# Side-chain swaps in a nanobody against an Acidianus transferase

The target is a transferase from Acidianus, possibly a single domain of it: MDGKIPLEGEVYLDGEKVDARLFLHVKGYNRARVTHVDIEGEKIKGLIKPRHSVYPLVNWKNNSVEIDIGEHKLKVIIPSLPLDFSSNLYVGGKGKGLFIGFHKEQLRVLEDVARKIGVEPISRSKK

The starting nanobody, numbered sequentially along its chain: EVQLVESGGGVVQPGGSLRLSCVASRIDYKLHSVAWYRQTPGNQRDWLATILSSGTASYADSVKGRFTVSRDNAKNTVYLQMNSLRPEDTALYYCRDLLYDYWGQGTLVTVSS

In silico complex, binder last:
Amino acid sequence: MDGKIPLEGEVYLDGEKVDARLFLHVKGYNRARVTHVDIEGEKIKGLIKPRHSVYPLVNWKNNSVEIDIGEHKLKVIIPSLPLDFSSNLYVGGKGKGLFIGFHKEQLRVLEDVARKIGVEPISRSKK
Amino acid sequence: EVQLVESGGGVVQPGGSLRLSCVASRIDYKLHSVAWYRQTPGNQRDWLATILSSGTASYADSVKGRFTVSRDNAKNTVYLQMNSLRPEDTALYYCRDLLYDYWGQGTLVTVSS
Repeated sequence: MDGKIPLEGEVYLDGEKVDARLFLHVKGYNRARVTHVDIEGEKIKGLIKPRHSVYPLVNWKNNSVEIDIGEHKLKVIIPSLPLDFSSNLYVGGKGKGLFIGFHKEQLRVLEDVARKIGVEPISRSKK
Repeated sequence: EVQLVESGGGVVQPGGSLRLSCVASRIDYKLHSVAWYRQTPGNQRDWLATILSSGTASYADSVKGRFTVSRDNAKNTVYLQMNSLRPEDTALYYCRDLLYDYWGQGTLVTVSS
């Protein structure tokens, strides 16, 4: 079962603020696993064709992330995700926009942040 | 070119308050989303708070309840209100425009008894 948690933020495409909706995507039947961040918007869709992907270097400094997609620069500001990393990430196209996929190590950090915003996995042990 | 200018730093006793201001050096540059940071010698800059161009704010756990970020778009100014100051809040404080990553030179806050 997939879930989407709305995120407040701002998106700039080549310096122009664009209308966008941001989501933290979670997956699981009885517990949440953070999987990716979705960015949906009319100016965002088509930057990467559906079923295509790129592997840009992503610089995520606190709540601001910069992504180079071809000749475009996308700046995304998500105050609730204060992350700090730089890594080649999987960025893929969707029908309504794009998504940012993370490496396994980064997913654990994102799960910790997700708990602070109300996404908690169901524990199988009573500790 | 565009620079940010912080002001309002100074020396204050523990428990005191200060309000910092952040403006652009050019009148024609509208501030976008702005974040505040602080830095102590030998350490990286620590994020404190962000205010979106819409006015939505977010805070680091270390300052929630004591610091408030706000903006006055008519004056093109972002503020950081710091209350209940502690000696560990002593640092150089910076603002950053998050669209183009413009920074200021910093304003020093010293909290000492």

All structures and binding changes described here are computational predictions, not experimental observations.

## L99M

Honestly, the L99M mutant looks like a step backward in predicted binding. In the nanobody's CDR3, L99 rests against target Y12, whereas the methionine version has no reliable placement. A flexible chain may fit here less well than branched leucine. The starting design remains the template, the best design so far.

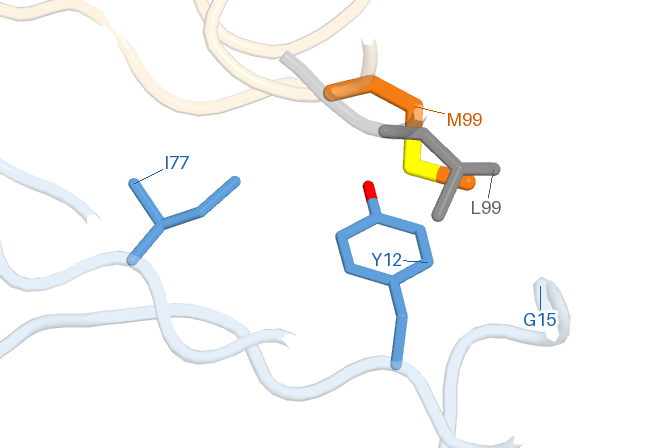
L99M near target Y12, G15 and I77, with the old side chain gray, the new one orange and target residues blue. In every panel, a dashed line is a polar contact in that particular model; the description keeps to bonds found in a majority of the models.

## H32P and S33A

The CDR1 swaps H32P and S33A come next: predicted binding improves greatly. Histidine leans on target Y12, which proline only grazes. Position 33 trades a hydrogen bond to target E10 for contact with target I77, suggesting that a methyl group suits this hydrophobic neighbor. Both swaps enter the template.

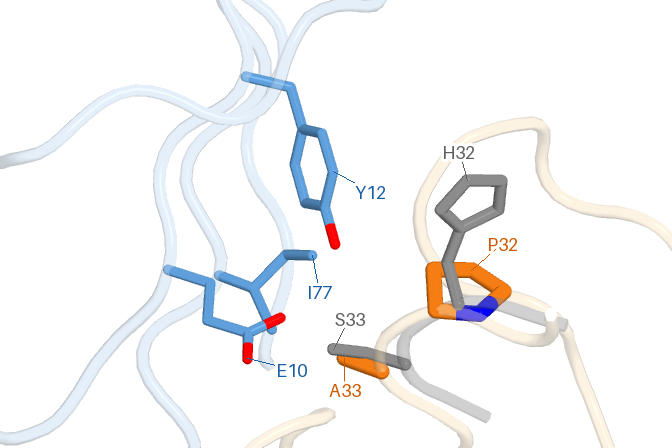
H32P and S33A beside target E10, Y12 and I77.

## T50G, S53G and T56S

When T50G, S53G and T56S are introduced into CDR2, modelled binding is severely weakened. In the template, T50 hydrogen-bonds to target N63, S53 bonds to target E10 and K17, and T56 touches target E8. The mutant has no convincing fit, perhaps because trimming these side chains removes contacts while the glycines loosen the loop.

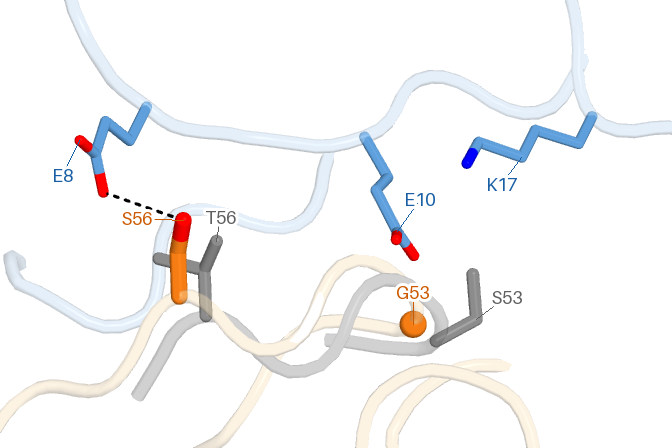
S53G and T56S with target E8, E10 and K17.

## T50N and L52M

For T50N with L52M, predicted binding is much lower. Template T50 meets target N63 and P79, while L52 nestles among target G9, E10, I77 and P79. The replacements stay polar and hydrophobic respectively, yet no dependable complex emerges, so shape probably matters at one or both sites.

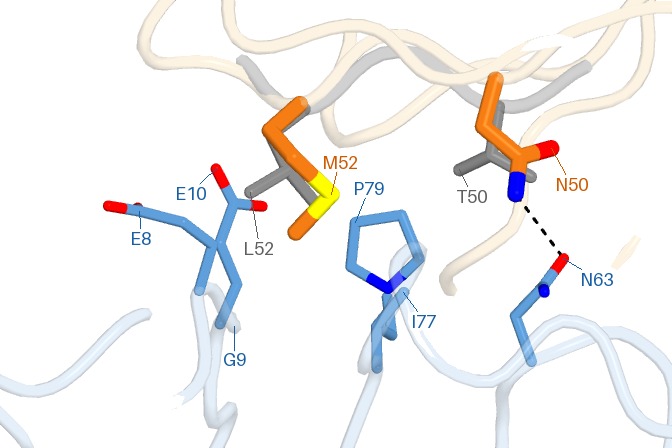
T50N and L52M among target G9, E10, N63, I77 and P79.

## S53Q and L99M

Swap in S53Q and L99M, and the nanobody ends up a far weaker binder in the model. Its placement becomes uncertain, putting in doubt the bonds from position 53 to target E10 and K17, and the contacts from position 99 to target Y12 and K75. L99M is unfavorable in the starting design, so glutamine need not be responsible.

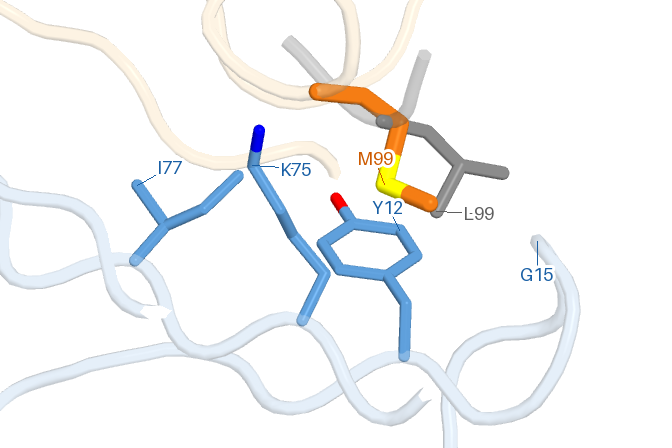
L99M beside target Y12, G15, K75 and I77.

## A33G and L99Y

The A33G/L99Y mutant's computed affinity drops sharply, and no clear binding arrangement emerges. Glycine removes the methyl that meets target I77, while tyrosine may crowd leucine's place beside target Y12 and K75. Either could explain the loss.

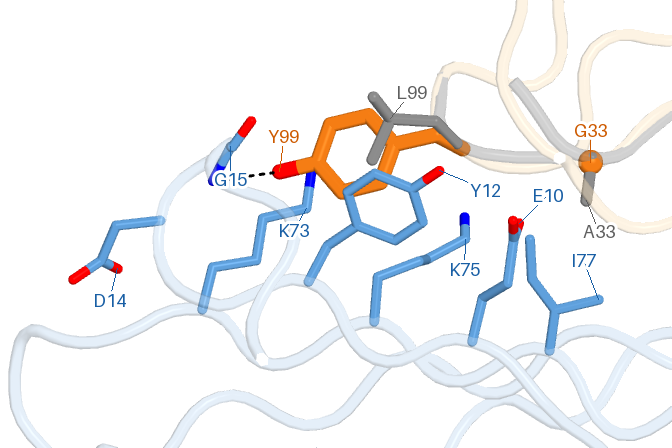
A33G and L99Y near target Y12, G15, K75 and I77.

## T56R

Honestly, the T56R mutant looks like a wash in the prediction. Threonine and arginine both lie against target E8, and despite the complementary charges, no salt bridge appears. The template keeps threonine.

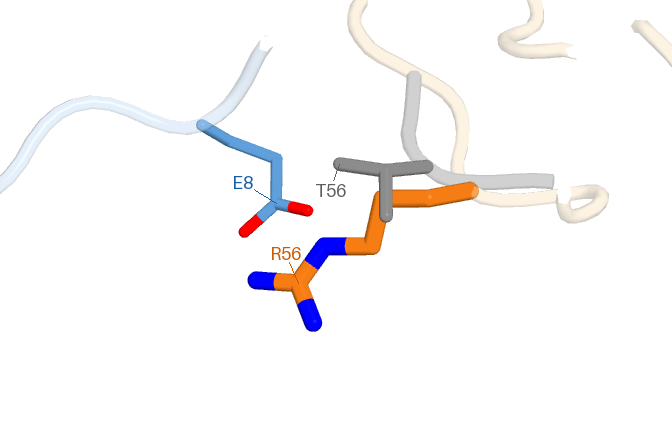
T56R next to target E8.

## A33S and T56R

Here A33S accompanies T56R: predicted binding worsens. Serine regains the hydrogen bond to target E10 and still touches I77, but nanobody L98 loses its backbone bond to target K75. R56 again lies against target E8. Since T56R alone is neutral, serine is the likely cause: a hydrogen bond gained in one place can come at a cost elsewhere.

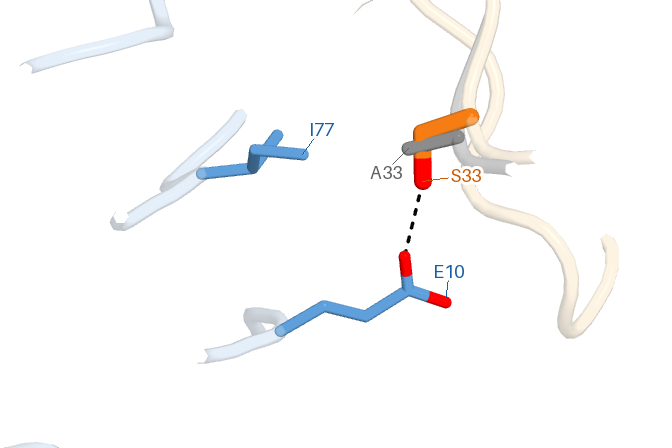
A33S with target E10 and I77.

## L52Y and S58K

When L52Y and S58K go into the template, expected binding is greatly weakened, leaving no trustworthy complex. Both original CDR2 residues touch target P79, and L52 also reaches target G9, E10 and I77. An aromatic ring and a long, charged chain may be more than this surface can accommodate.

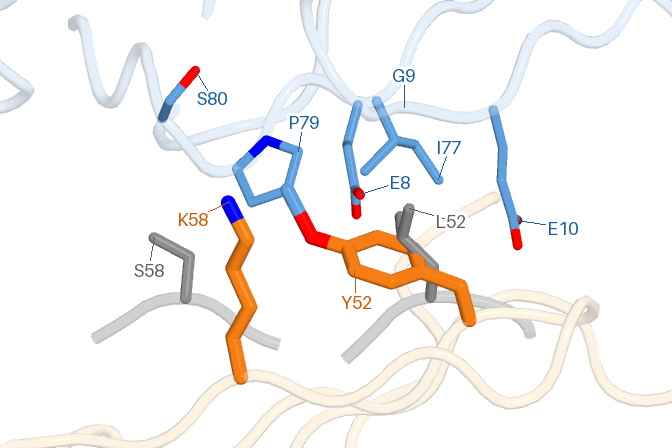
L52Y and S58K near target G9, E10, I77, P79 and S80.

## S53N, L99D and Y100F

For S53N, L99D and Y100F together, modelled binding is far lower. The nanobody sits differently, and position 53 loses its bonds to target E10 and K17. D99 leaves target Y12 to form salt bridges with target K61 and K75, but also approaches the negative E66. The ring at nanobody position 100 moves from near target G15 to K61. New salt bridges apparently cannot make up for the original arrangement.

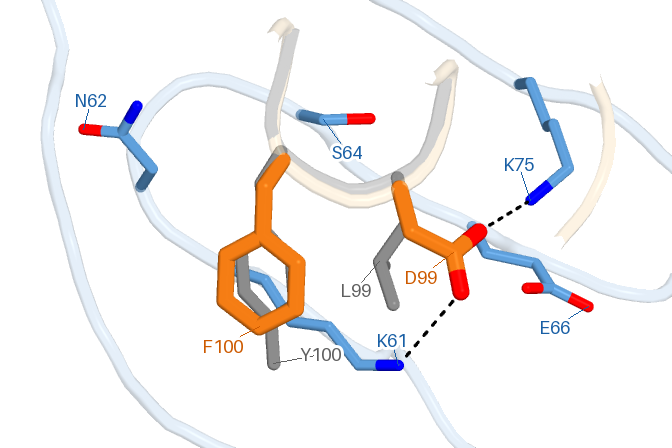
L99D and Y100F near target K61, N62, S64, E66 and K75, with the old binder laid onto the new pose.

## T50K, S53G and S58A

Swap in T50K, S53G and S58A, and the nanobody is predicted to bind much more weakly, with no settled position. Each swap removes a hydroxyl from CDR2, including those at positions that bond to target N63, E10 and K17. Lysine may also be too long for threonine's place beside target P79.

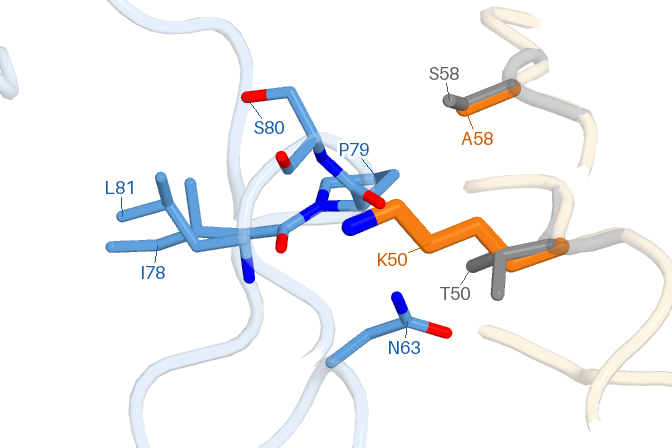
T50K and S58A near target N63, P79 and S80, with the mutant laid onto the earlier pose.

## D28S, T56R and L99A

The D28S/T56R/L99A mutant's predicted affinity increases. Position 28 in CDR1 makes no lasting contact before or after. R56 now forms a salt bridge with target E8 and reaches P79. A99 gives up leucine's contacts with target K75 and sits against Y12 and G15.

Elsewhere, nanobody A33 gains a backbone bond to target Y12, and framework W47 meets target N62, although framework Y37 loses its bond to that residue. A smaller side chain at 99 may let the interface resettle, but its contribution is not isolated. All three swaps join the template.

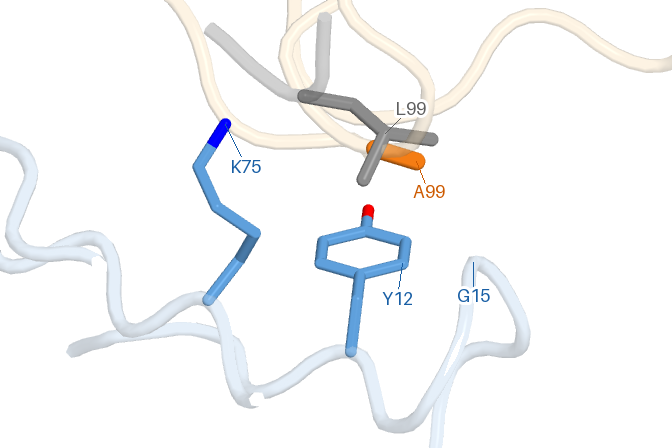
L99A beside target Y12, G15 and K75.

## S53H

The S53H mutant looks like an improvement in computed binding. Histidine keeps the backbone hydrogen bond to target E10 but loses serine's side-chain bonds to E10 and K17. These contacts do not explain the gain, though they suggest the hydroxyl is dispensable. H53 is carried forward.

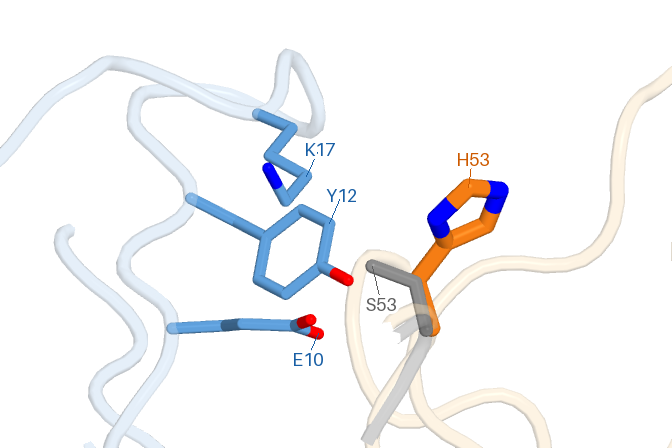
S53H with target E10, Y12 and K17.

## P32K, H53S and A99L

Next come P32K, H53S and A99L: predicted binding worsens greatly. K32 still touches target Y12, S53 recovers a side-chain bond to target E10, and L99 reaches target K75 again. However, nanobody A33 loses its hold on target Y12, backbone bond included. Larger residues at 32 and 99 may prop the surfaces apart, and undoing S53H probably adds to the cost.

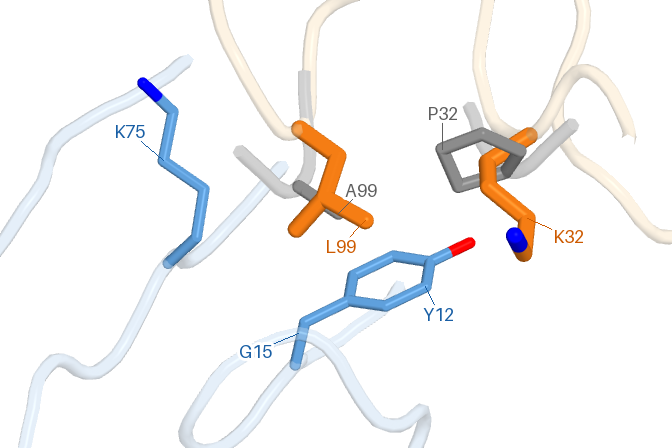
P32K and A99L near target Y12, G15 and K75.

## L98F

When L98F is introduced into CDR3, modelled binding is weakened. Phenylalanine keeps leucine's backbone bond to target K75 and its contact with I77, and also reaches target S64. No lost contact accounts for the decline; the rigid ring may simply fit less comfortably.

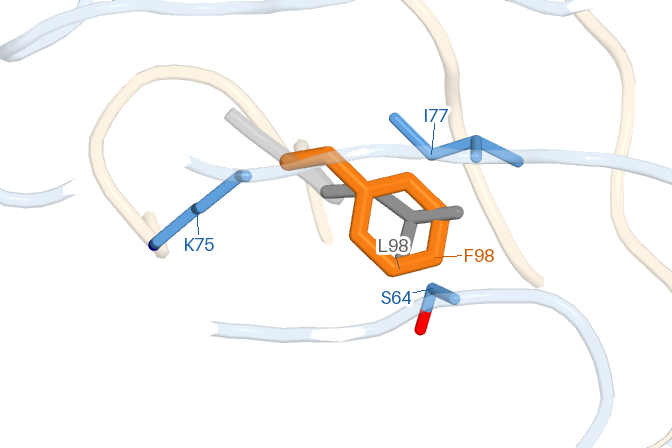
L98F beside target S64, K75 and I77.

## L52W

For L52W, predicted binding is much lower. Leucine fits among target G9, E10, I77 and P79, whereas tryptophan yields no credible placement. This single swap shows that position 52 is sensitive in its own right, plausibly because the site favors a compact, branched shape.

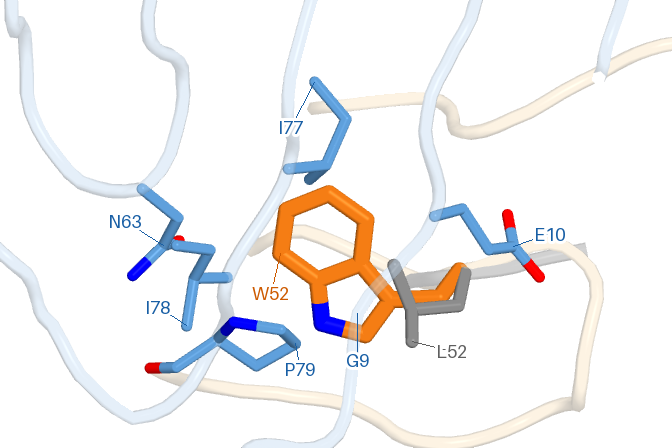
L52W among target G9, E10, I77 and P79, with the mutant laid onto the earlier pose.

## A33S and L52F

Swap in A33S and L52F, and the nanobody ends up a far weaker predicted binder, without a well-defined complex. Template A33 and L52 both touch target I77. Adding polarity at one and bulk at the other probably disturbs this hydrophobic cluster, in line with earlier mutants.

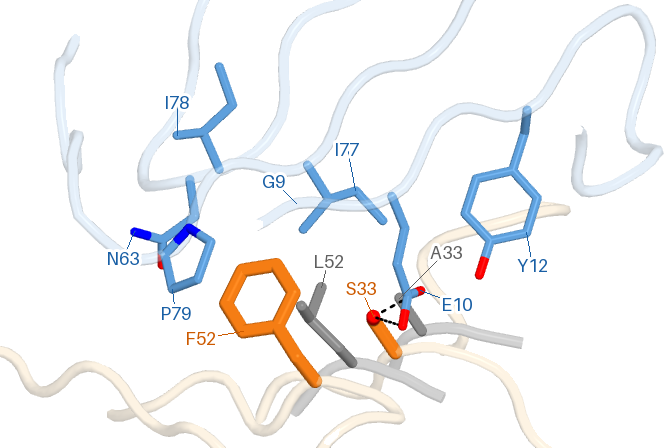
A33S and L52F around target E10, Y12, I77 and P79.

## A33F and Y100H

The A33F/Y100H mutant's expected affinity falls steeply, and its position on the target is unresolved. A33 lies close against target Y12 and I77, where a phenyl ring probably lacks room. Histidine may also disturb the contact between nanobody Y100 and target G15, and the two effects cannot be separated.

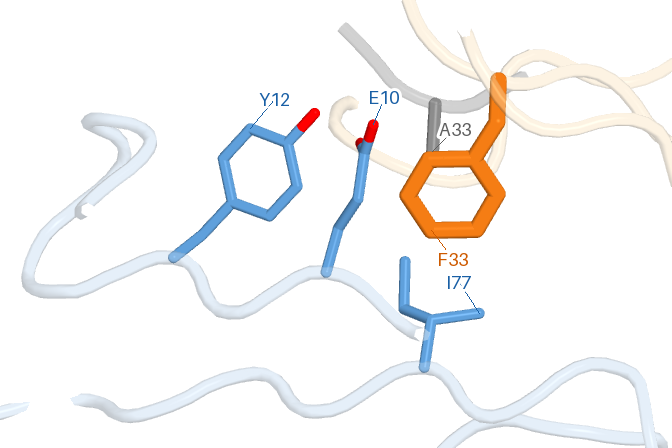
A33F with target E10, Y12 and I77.

## The design carrying D28S, H32P, S33A, S53H, T56R and L99A

The best design overall has a confidently modelled interface and is predicted to bind far better than the start: EVQLVESGGGVVQPGGSLRLSCVASRISYKLPAVAWYRQTPGNQRDWLATILHSGRASYADSVKGRFTVSRDNAKNTVYLQMNSLRPEDTALYYCRDLAYDYWGQGTLVTVSS

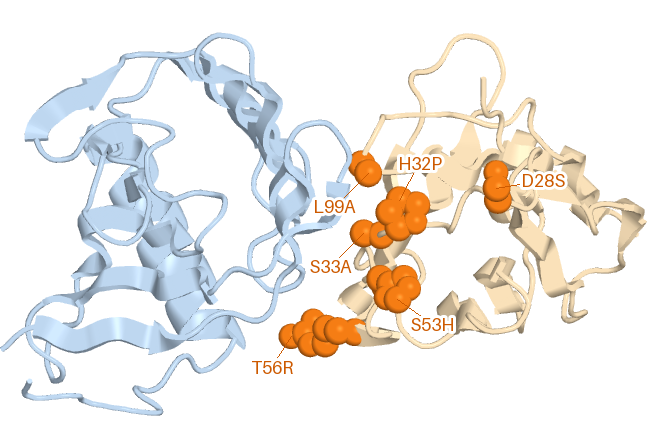
The final complex, with the target pale blue, the nanobody pale orange and side chains that differ from the start as orange spheres.

## What this target wants from a binder

The predictions favor compact, nonpolar side chains against target Y12, I77 and P79. On the nanobody, that means alanine at 33 and leucine at 52 and 98. P32 and A99 also meet target Y12, though each is supported only in combination with other swaps.

Polar contacts surround this core. The nanobody's T50 and S58 hydrogen-bond to target N63, and its R56 and D101 form salt bridges with target E8 and K75, although arginine alone brings no predicted gain. Backbone bonds link nanobody A33 to target Y12, H53 and S54 to target E10, and L98 to target K75. Histidine is preferred to serine at 53, for reasons that remain unclear.

The predictions argue against aromatic rings at 52 and 98, serine at 33 and methionine at 99. Combinations that introduce glycine or replace T50 also fare poorly. Overall, they favor preserving a close fit over adding bulk or another side-chain hydrogen bond.